Mutations in a nanobody designed against a FIMAH domain-containing protein

The target is a FIMAH domain-containing protein from Bacillaceae, possibly a single domain of it.

Target sequence: MKVLVEDFEEAGEFTSDNAAHSLNMHLTAVERFENQEAAEKVINHMNSFKLLLDQQKDNELISENAYETLQSASDILIDQWE

Starting nanobody, numbered sequentially rather than by an antibody scheme: QVQLVESGGGSVQAGGSLRLSCAASGSKFEYYAMAWFRQAPGKGREGVAVIWDGEIYADAVKGRFTISQDNAKNTLYLQMNSLKPEDTAMYYCAAGLFADDDEGALRPSQYNYWGQGTQVTVSS

All structures and outcomes described here come from computational prediction, not from experimental measurement.

The first variant, Ser27Asp/Asn112Arg, is predicted to bind less well than the starting nanobody. Ser27 in CDR1 only grazes target Leu51, as Asn112 in CDR3 does target Gln55. Both positions become charged, but the variant cannot be placed reliably on the target, and neither mutation can be singled out.

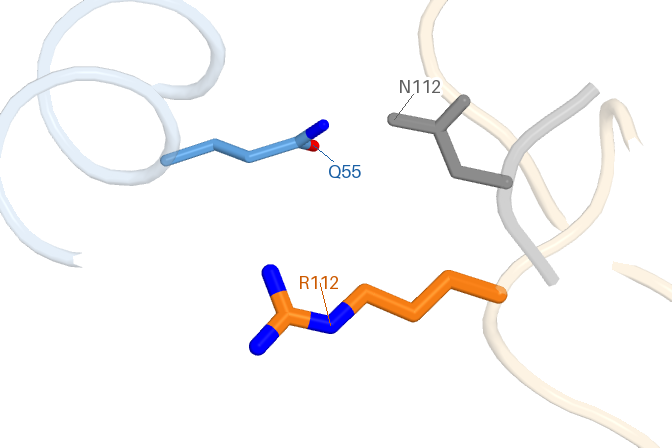
Asn112Arg near target Gln55, with the old side chain in gray, the new one in orange and the target in blue. Each close-up shows one of several predicted models, with close polar atoms joined by dashes; the discussion ignores those that don't recur across predictions.

Glu30Gln/Tyr111Trp is also expected to hurt binding. Glu30 in CDR1 lightly touches target Asn44, while Tyr111 in CDR3 has no persistent partner. The variant's binding mode is uncertain, and such sparse original contacts do not explain the loss.

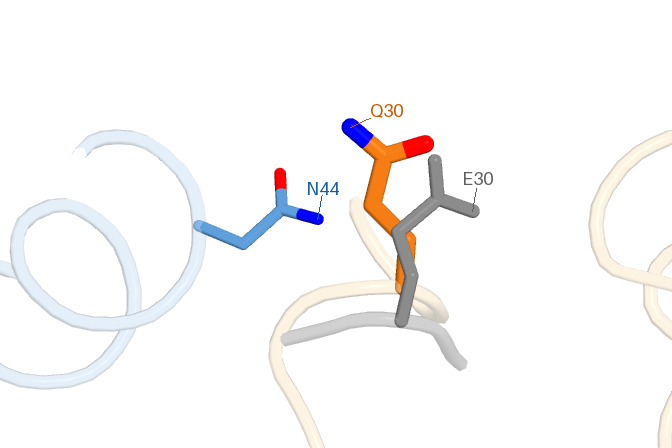
Glu30Gln beside target Asn44.

Tyr31Pro/Asp100Leu is predicted to impair binding severely. Tyr31 in CDR1 lies against target Asn44, Asn47 and Leu51, and its backbone hydrogen-bonds to target Ser48; Asp100 in CDR3 just reaches target Met25. No reliable complex emerges. Proline removes the aromatic ring and constrains the backbone, a plausible cause, although Leu100 may contribute.

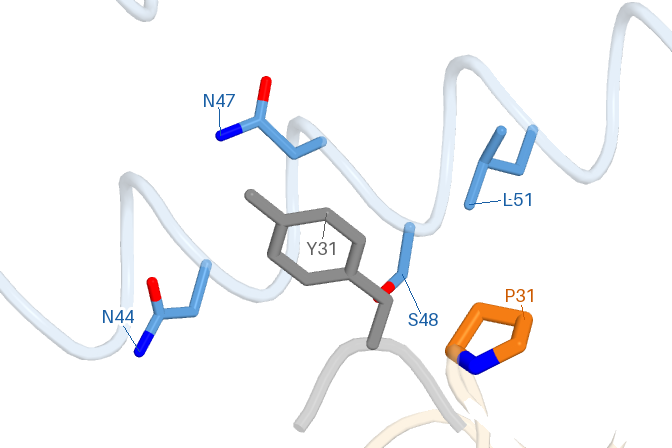
Tyr31Pro with target Asn44, Asn47, Ser48 and Leu51.

With Glu30Gln alone, predicted binding is reduced. Replacing the carboxylate beside target Asn44 with an amide removes a charge at nearly constant size, and leaves the pose uncertain. This mutation could therefore account for the earlier Glu30Gln/Tyr111Trp result without any harm from the tryptophan.

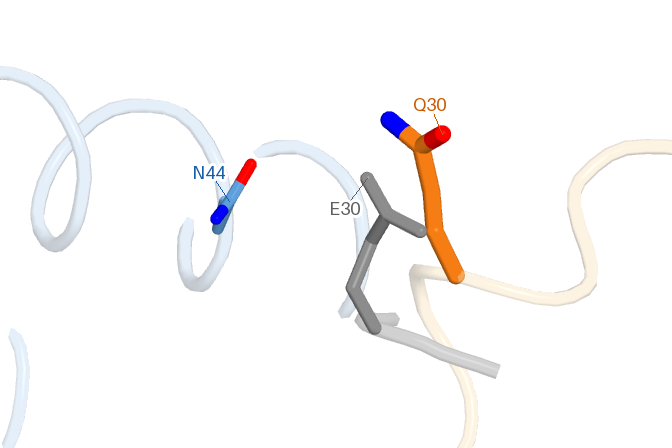
Glu30Gln next to target Asn44.

Asp101Glu, in CDR3, is predicted to improve binding. Neither the aspartate nor the longer glutamate holds a steady contact with the target, but Asp53 in CDR2 gains a salt bridge to target Lys41. The benefit may be indirect, through a small adjustment in how the nanobody sits. This variant becomes the best design so far.

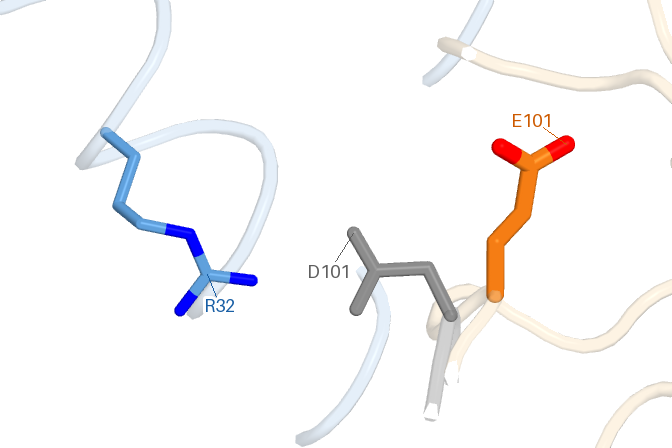
Asp101Glu and target Arg32.

Adding Asp100Glu/Tyr111Trp is predicted to stabilize the complex further. Asp100 rests against target Met25 in the preceding design, whereas Glu100 forms a salt bridge with target Arg32, presumably helped by its extra methylene. Trp111, like the tyrosine, has no lasting target contact, and the nanobody's Asp53 loses its packing against target His45 while keeping the hydrogen bond. The new charge pair is an attractive explanation, but the mutations are not separated, and both are carried forward.

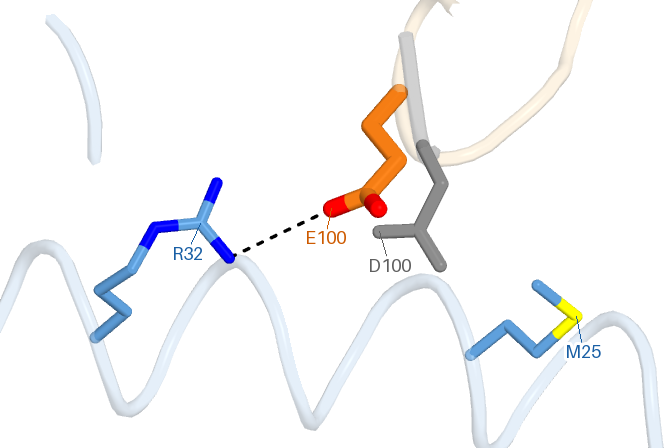
Asp100Glu with target Met25 and Arg32.

On this background, Glu30Gln makes the nanobody much less likely to bind, by the model. Glu30 now sits against target Asn44, which Gln30 only brushes. The nanobody's Lys28 gains contact with target Leu51, and its Tyr31 with target Ser48, but the salt bridges from Asp53 to target Lys41 and from Glu100 to target Arg32 disappear. The added packing seems a poor exchange for those charge pairs.

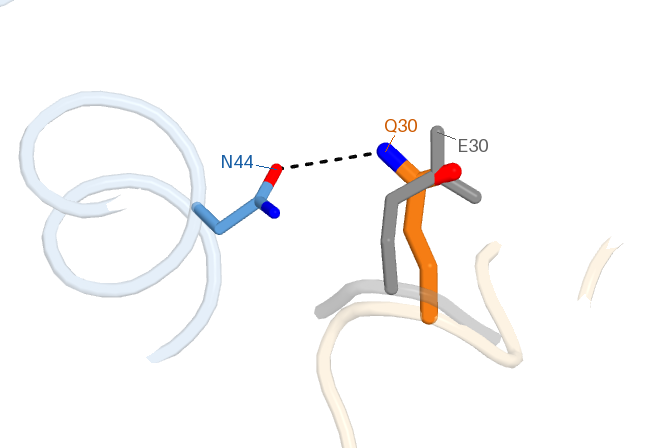
Glu30Gln shown with target Asn44.

Tyr31Glu/Tyr32Ser is predicted to destabilize the complex greatly. In the best design so far, both CDR1 tyrosines contact target Leu51, and Tyr31 also covers target Asn44 and Asn47. The variant has no dependable pose. An acid and a small alcohol are probably poor substitutes for aromatic rings against a leucine, though their separate effects are unknown.

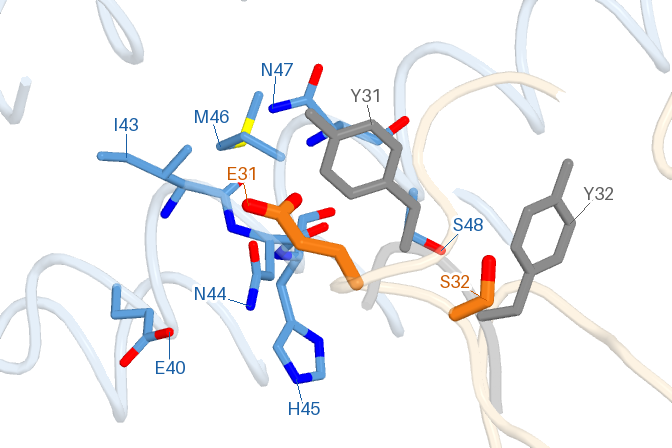
Tyr31Glu/Tyr32Ser laid onto the earlier design's pose, with target Glu40 and Ile43 through Ser48.

For Asp53Met/Phe98Asn, predicted binding is again sharply reduced. Asp53 lies against target Phe33, pairs with target Lys41 and hydrogen-bonds to target His45, while Phe98 in CDR3 only skims target His26. The model finds no convincing placement. Methionine cannot reproduce the carboxylate's polar interactions, which may explain much of the loss, but removal of the Phe98 ring could also matter.

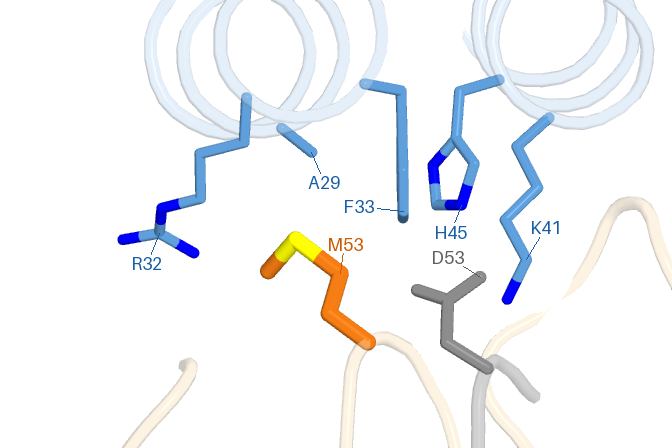
Asp53Met among target Ala29, Arg32, Phe33, Lys41 and His45.

Gly104Ser is expected to hurt binding. This CDR3 position makes no steady target contact with either residue, so the contacts offer no explanation. Glycine may allow a loop conformation that is less accessible to serine.

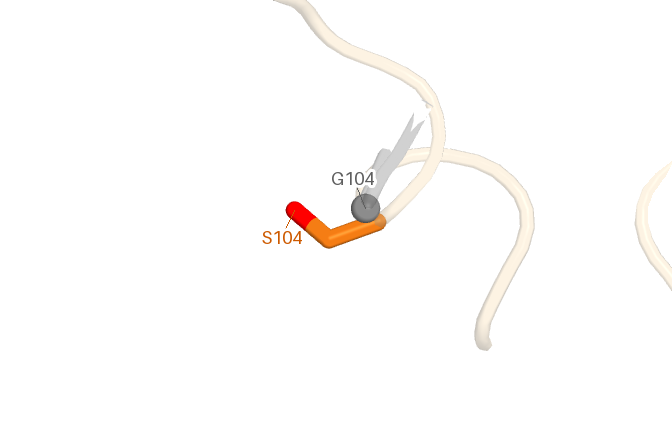
Gly104Ser, with no target residue close enough to draw.

Phe29Ile makes the nanobody more likely to bind, by the model. Neither the aromatic ring nor the smaller, branched side chain engages the target persistently, so the gain is not explained by contacts. Isoleucine might alter how CDR1 presents the neighboring Glu30, Tyr31 and Tyr32. It joins Glu100, Glu101 and Trp111 in the best design so far.

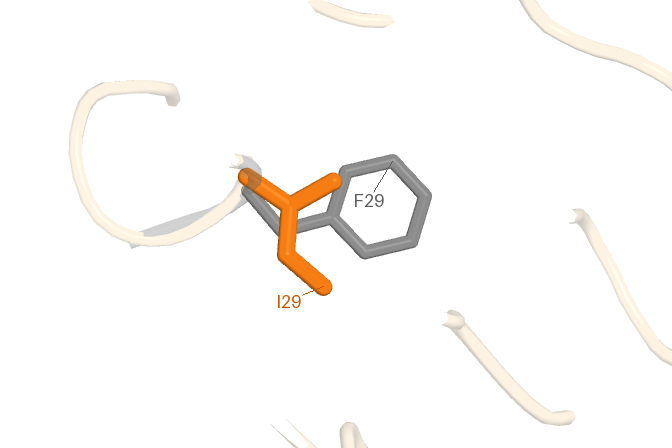
Phe29Ile, with no target residue within drawing range.

Phe98Gly/Tyr113Arg is predicted to impair binding. Gly98 retains a marginal contact with target His26, whereas Arg113, at the end of CDR3, loses the tyrosine's light touch on target Gln55. The salt bridge to target Arg32 passes from the nanobody's Glu100 to Glu101. This suggests a rearranged loop, for which either mutation could be responsible.

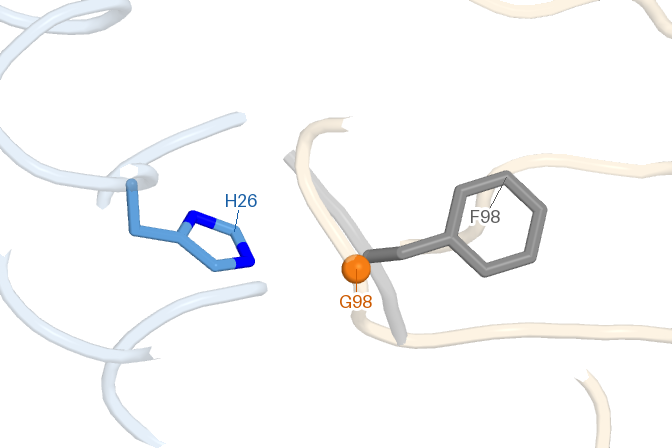
Phe98Gly near target His26.

Ala99Thr is predicted to destabilize the complex. Ala99 in CDR3 fits against target Met25 and His26; threonine keeps His26 but exchanges Met25 for target Ala29. The adjacent Glu100 also loses its salt bridge to target Arg32. The larger, branched side chain probably displaces the loop from a spot better suited to a methyl group.

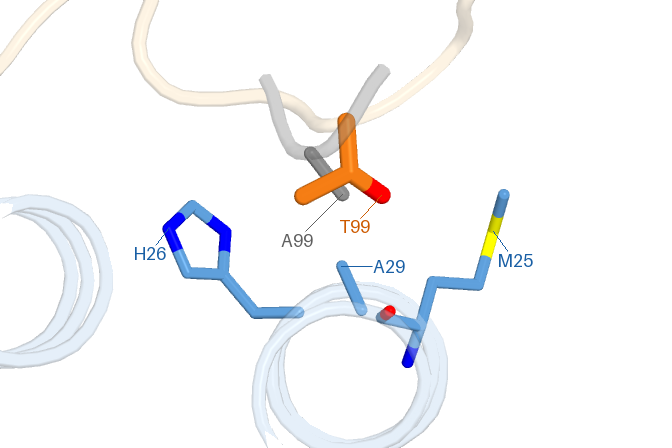
Ala99Thr with target Met25, His26 and Ala29.

With Tyr31Asn, predicted binding is reduced. Asparagine preserves the backbone hydrogen bond to target Ser48 and the contact with target Asn47, but no longer lies against target Asn44 or Leu51. Because this mutation is made alone, it suggests that the broad tyrosine side chain contributes beyond what the backbone provides.

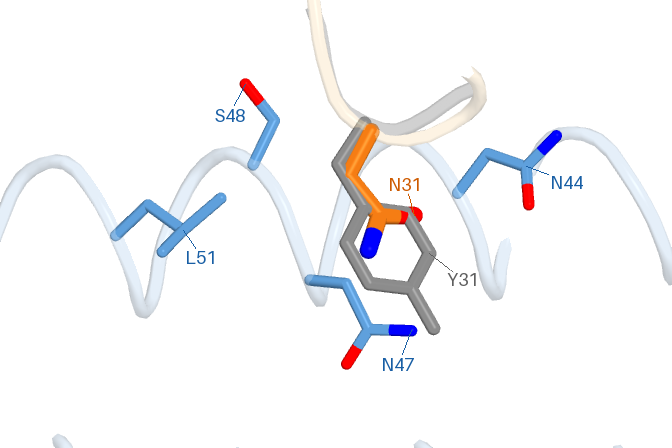
Tyr31Asn with target Asn44, Asn47, Ser48 and Leu51.

Tyr31Gln/Ala99Asp is far less likely to bind, by the model. It removes the ring beside target Asn44, Asn47 and Leu51, and introduces a charge where alanine meets target Met25 and His26. No trustworthy pose results. Both positions have already proved sensitive in the predictions, so both mutations may contribute.

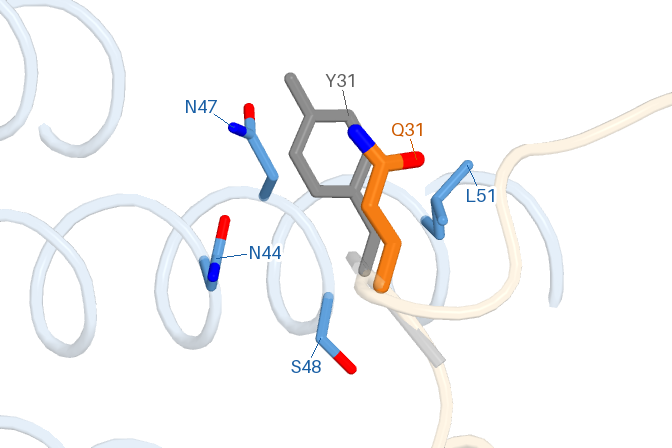
Tyr31Gln alongside target Asn44, Asn47, Ser48 and Leu51.

When Glu30Gln is made in the design containing Ile29, predicted binding is essentially unchanged. Glutamine lies against target Asn44 just as glutamate does, and Glu30 is retained. The same mutation carried a large predicted penalty with Phe29, so its effect appears to depend on the surrounding loop rather than on a strict need for negative charge.

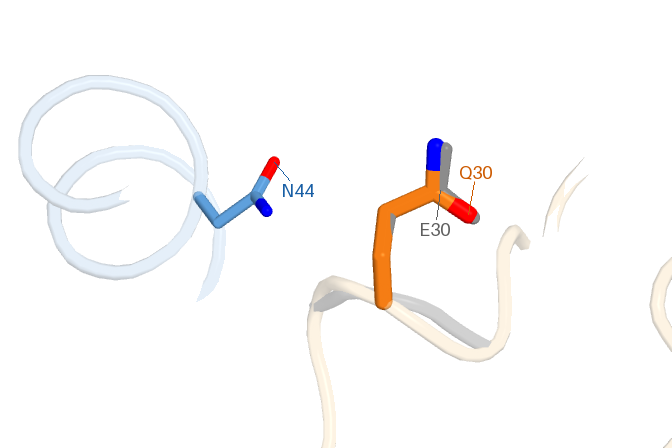
Glu30Gln together with target Asn44.

Tyr31Phe/Tyr32Glu is expected to hurt binding badly. The nanobody adopts a different pose, in which Phe31 has no steady target contact. Glu32 leaves the tyrosine's place at target Leu51 and lies against target Phe33, Lys41 and His45, forming a salt bridge to the lysine and a hydrogen bond to the histidine. These are the partners of Asp53 in the best design so far, suggesting that this patch attracts carboxylates, here at the expense of the original CDR1 contacts. The effect of Phe31 alone remains unknown.

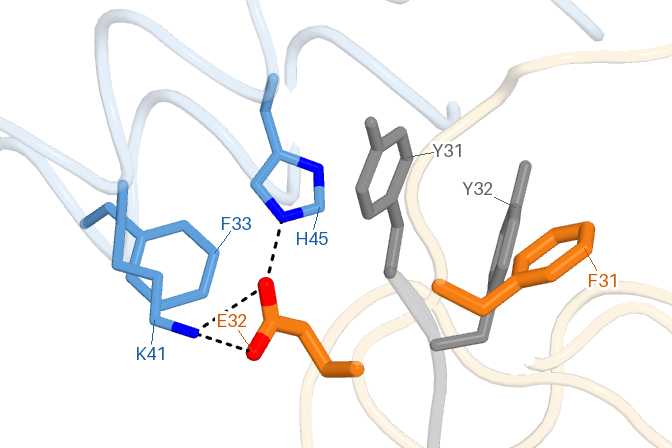
Tyr31Phe/Tyr32Glu with target Phe33, Lys41 and His45, the old binder laid onto the new pose.

Phe98Ser is predicted to impair binding. Both side chains make only glancing contact with target His26, yet the salt bridge from Glu100 to target Arg32 is lost, as it was in the Gly98 variant. Phenylalanine may support the shape of CDR3 more than it engages the target.

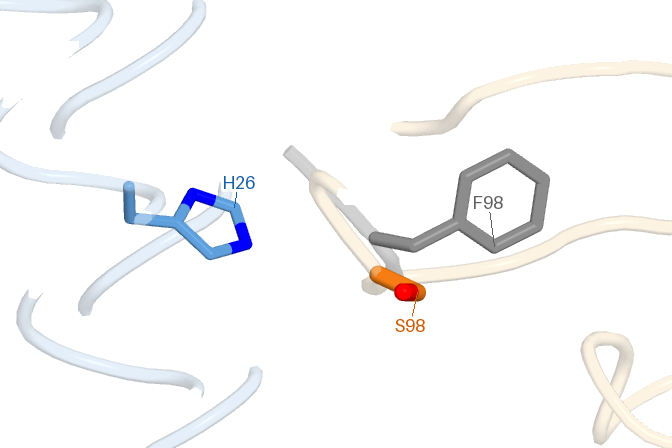
Phe98Ser beside target His26.

The best design overall carries Phe29Ile/Asp100Glu/Asp101Glu/Tyr111Trp. It is much more likely to bind than the starting nanobody, by the model, and its interface is predicted with confidence.

Final sequence: QVQLVESGGGSVQAGGSLRLSCAASGSKIEYYAMAWFRQAPGKGREGVAVIWDGEIYADAVKGRFTISQDNAKNTLYLQMNSLKPEDTAMYYCAAGLFAEEDEGALRPSQWNYWGQGTQVTVSS

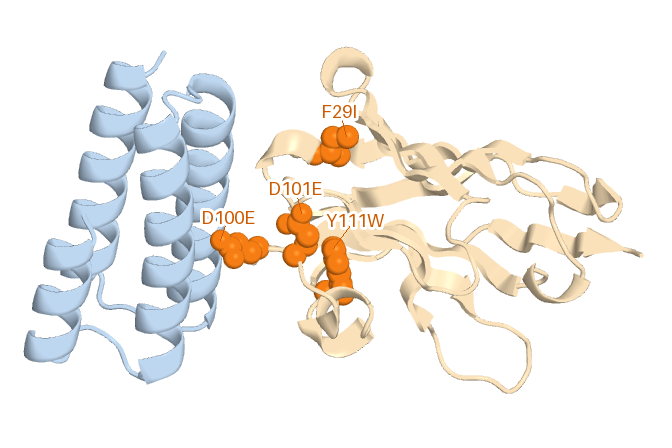
The final complex, with the target in pale blue, the nanobody in pale orange and side chains that differ from the start as orange spheres.

On this helical face of the target, the predictions favor aromatic packing combined with well-placed acids. The nanobody's Tyr31 covers target Asn44, Asn47 and Leu51 while its backbone bonds to Ser48, and its Tyr32 and Leu97 add hydrophobic contact with target Leu51. Its Trp52 lies against target His45 and Ser48, although neither Trp52 nor Leu97 was varied. A carboxylate at nanobody position 53 suits target Lys41 and His45, beside Phe33, and a glutamate at position 100 reaches target Arg32. The small Ala99 suits target Met25 and His26, and Glu30 is the safer choice beside target Asn44, with glutamine tolerated only in the Ile29 design.

Among nanobody positions with little or no target contact, the predictions favor Ile29, Phe98, Glu101 and Gly104, possibly for their effects on loop shape; the contribution of Trp111 is unresolved. They argue against replacing the CDR1 tyrosines with smaller or charged residues, enlarging Ala99, removing the Phe98 ring, or making changes that break the salt bridges to target Lys41 and Arg32.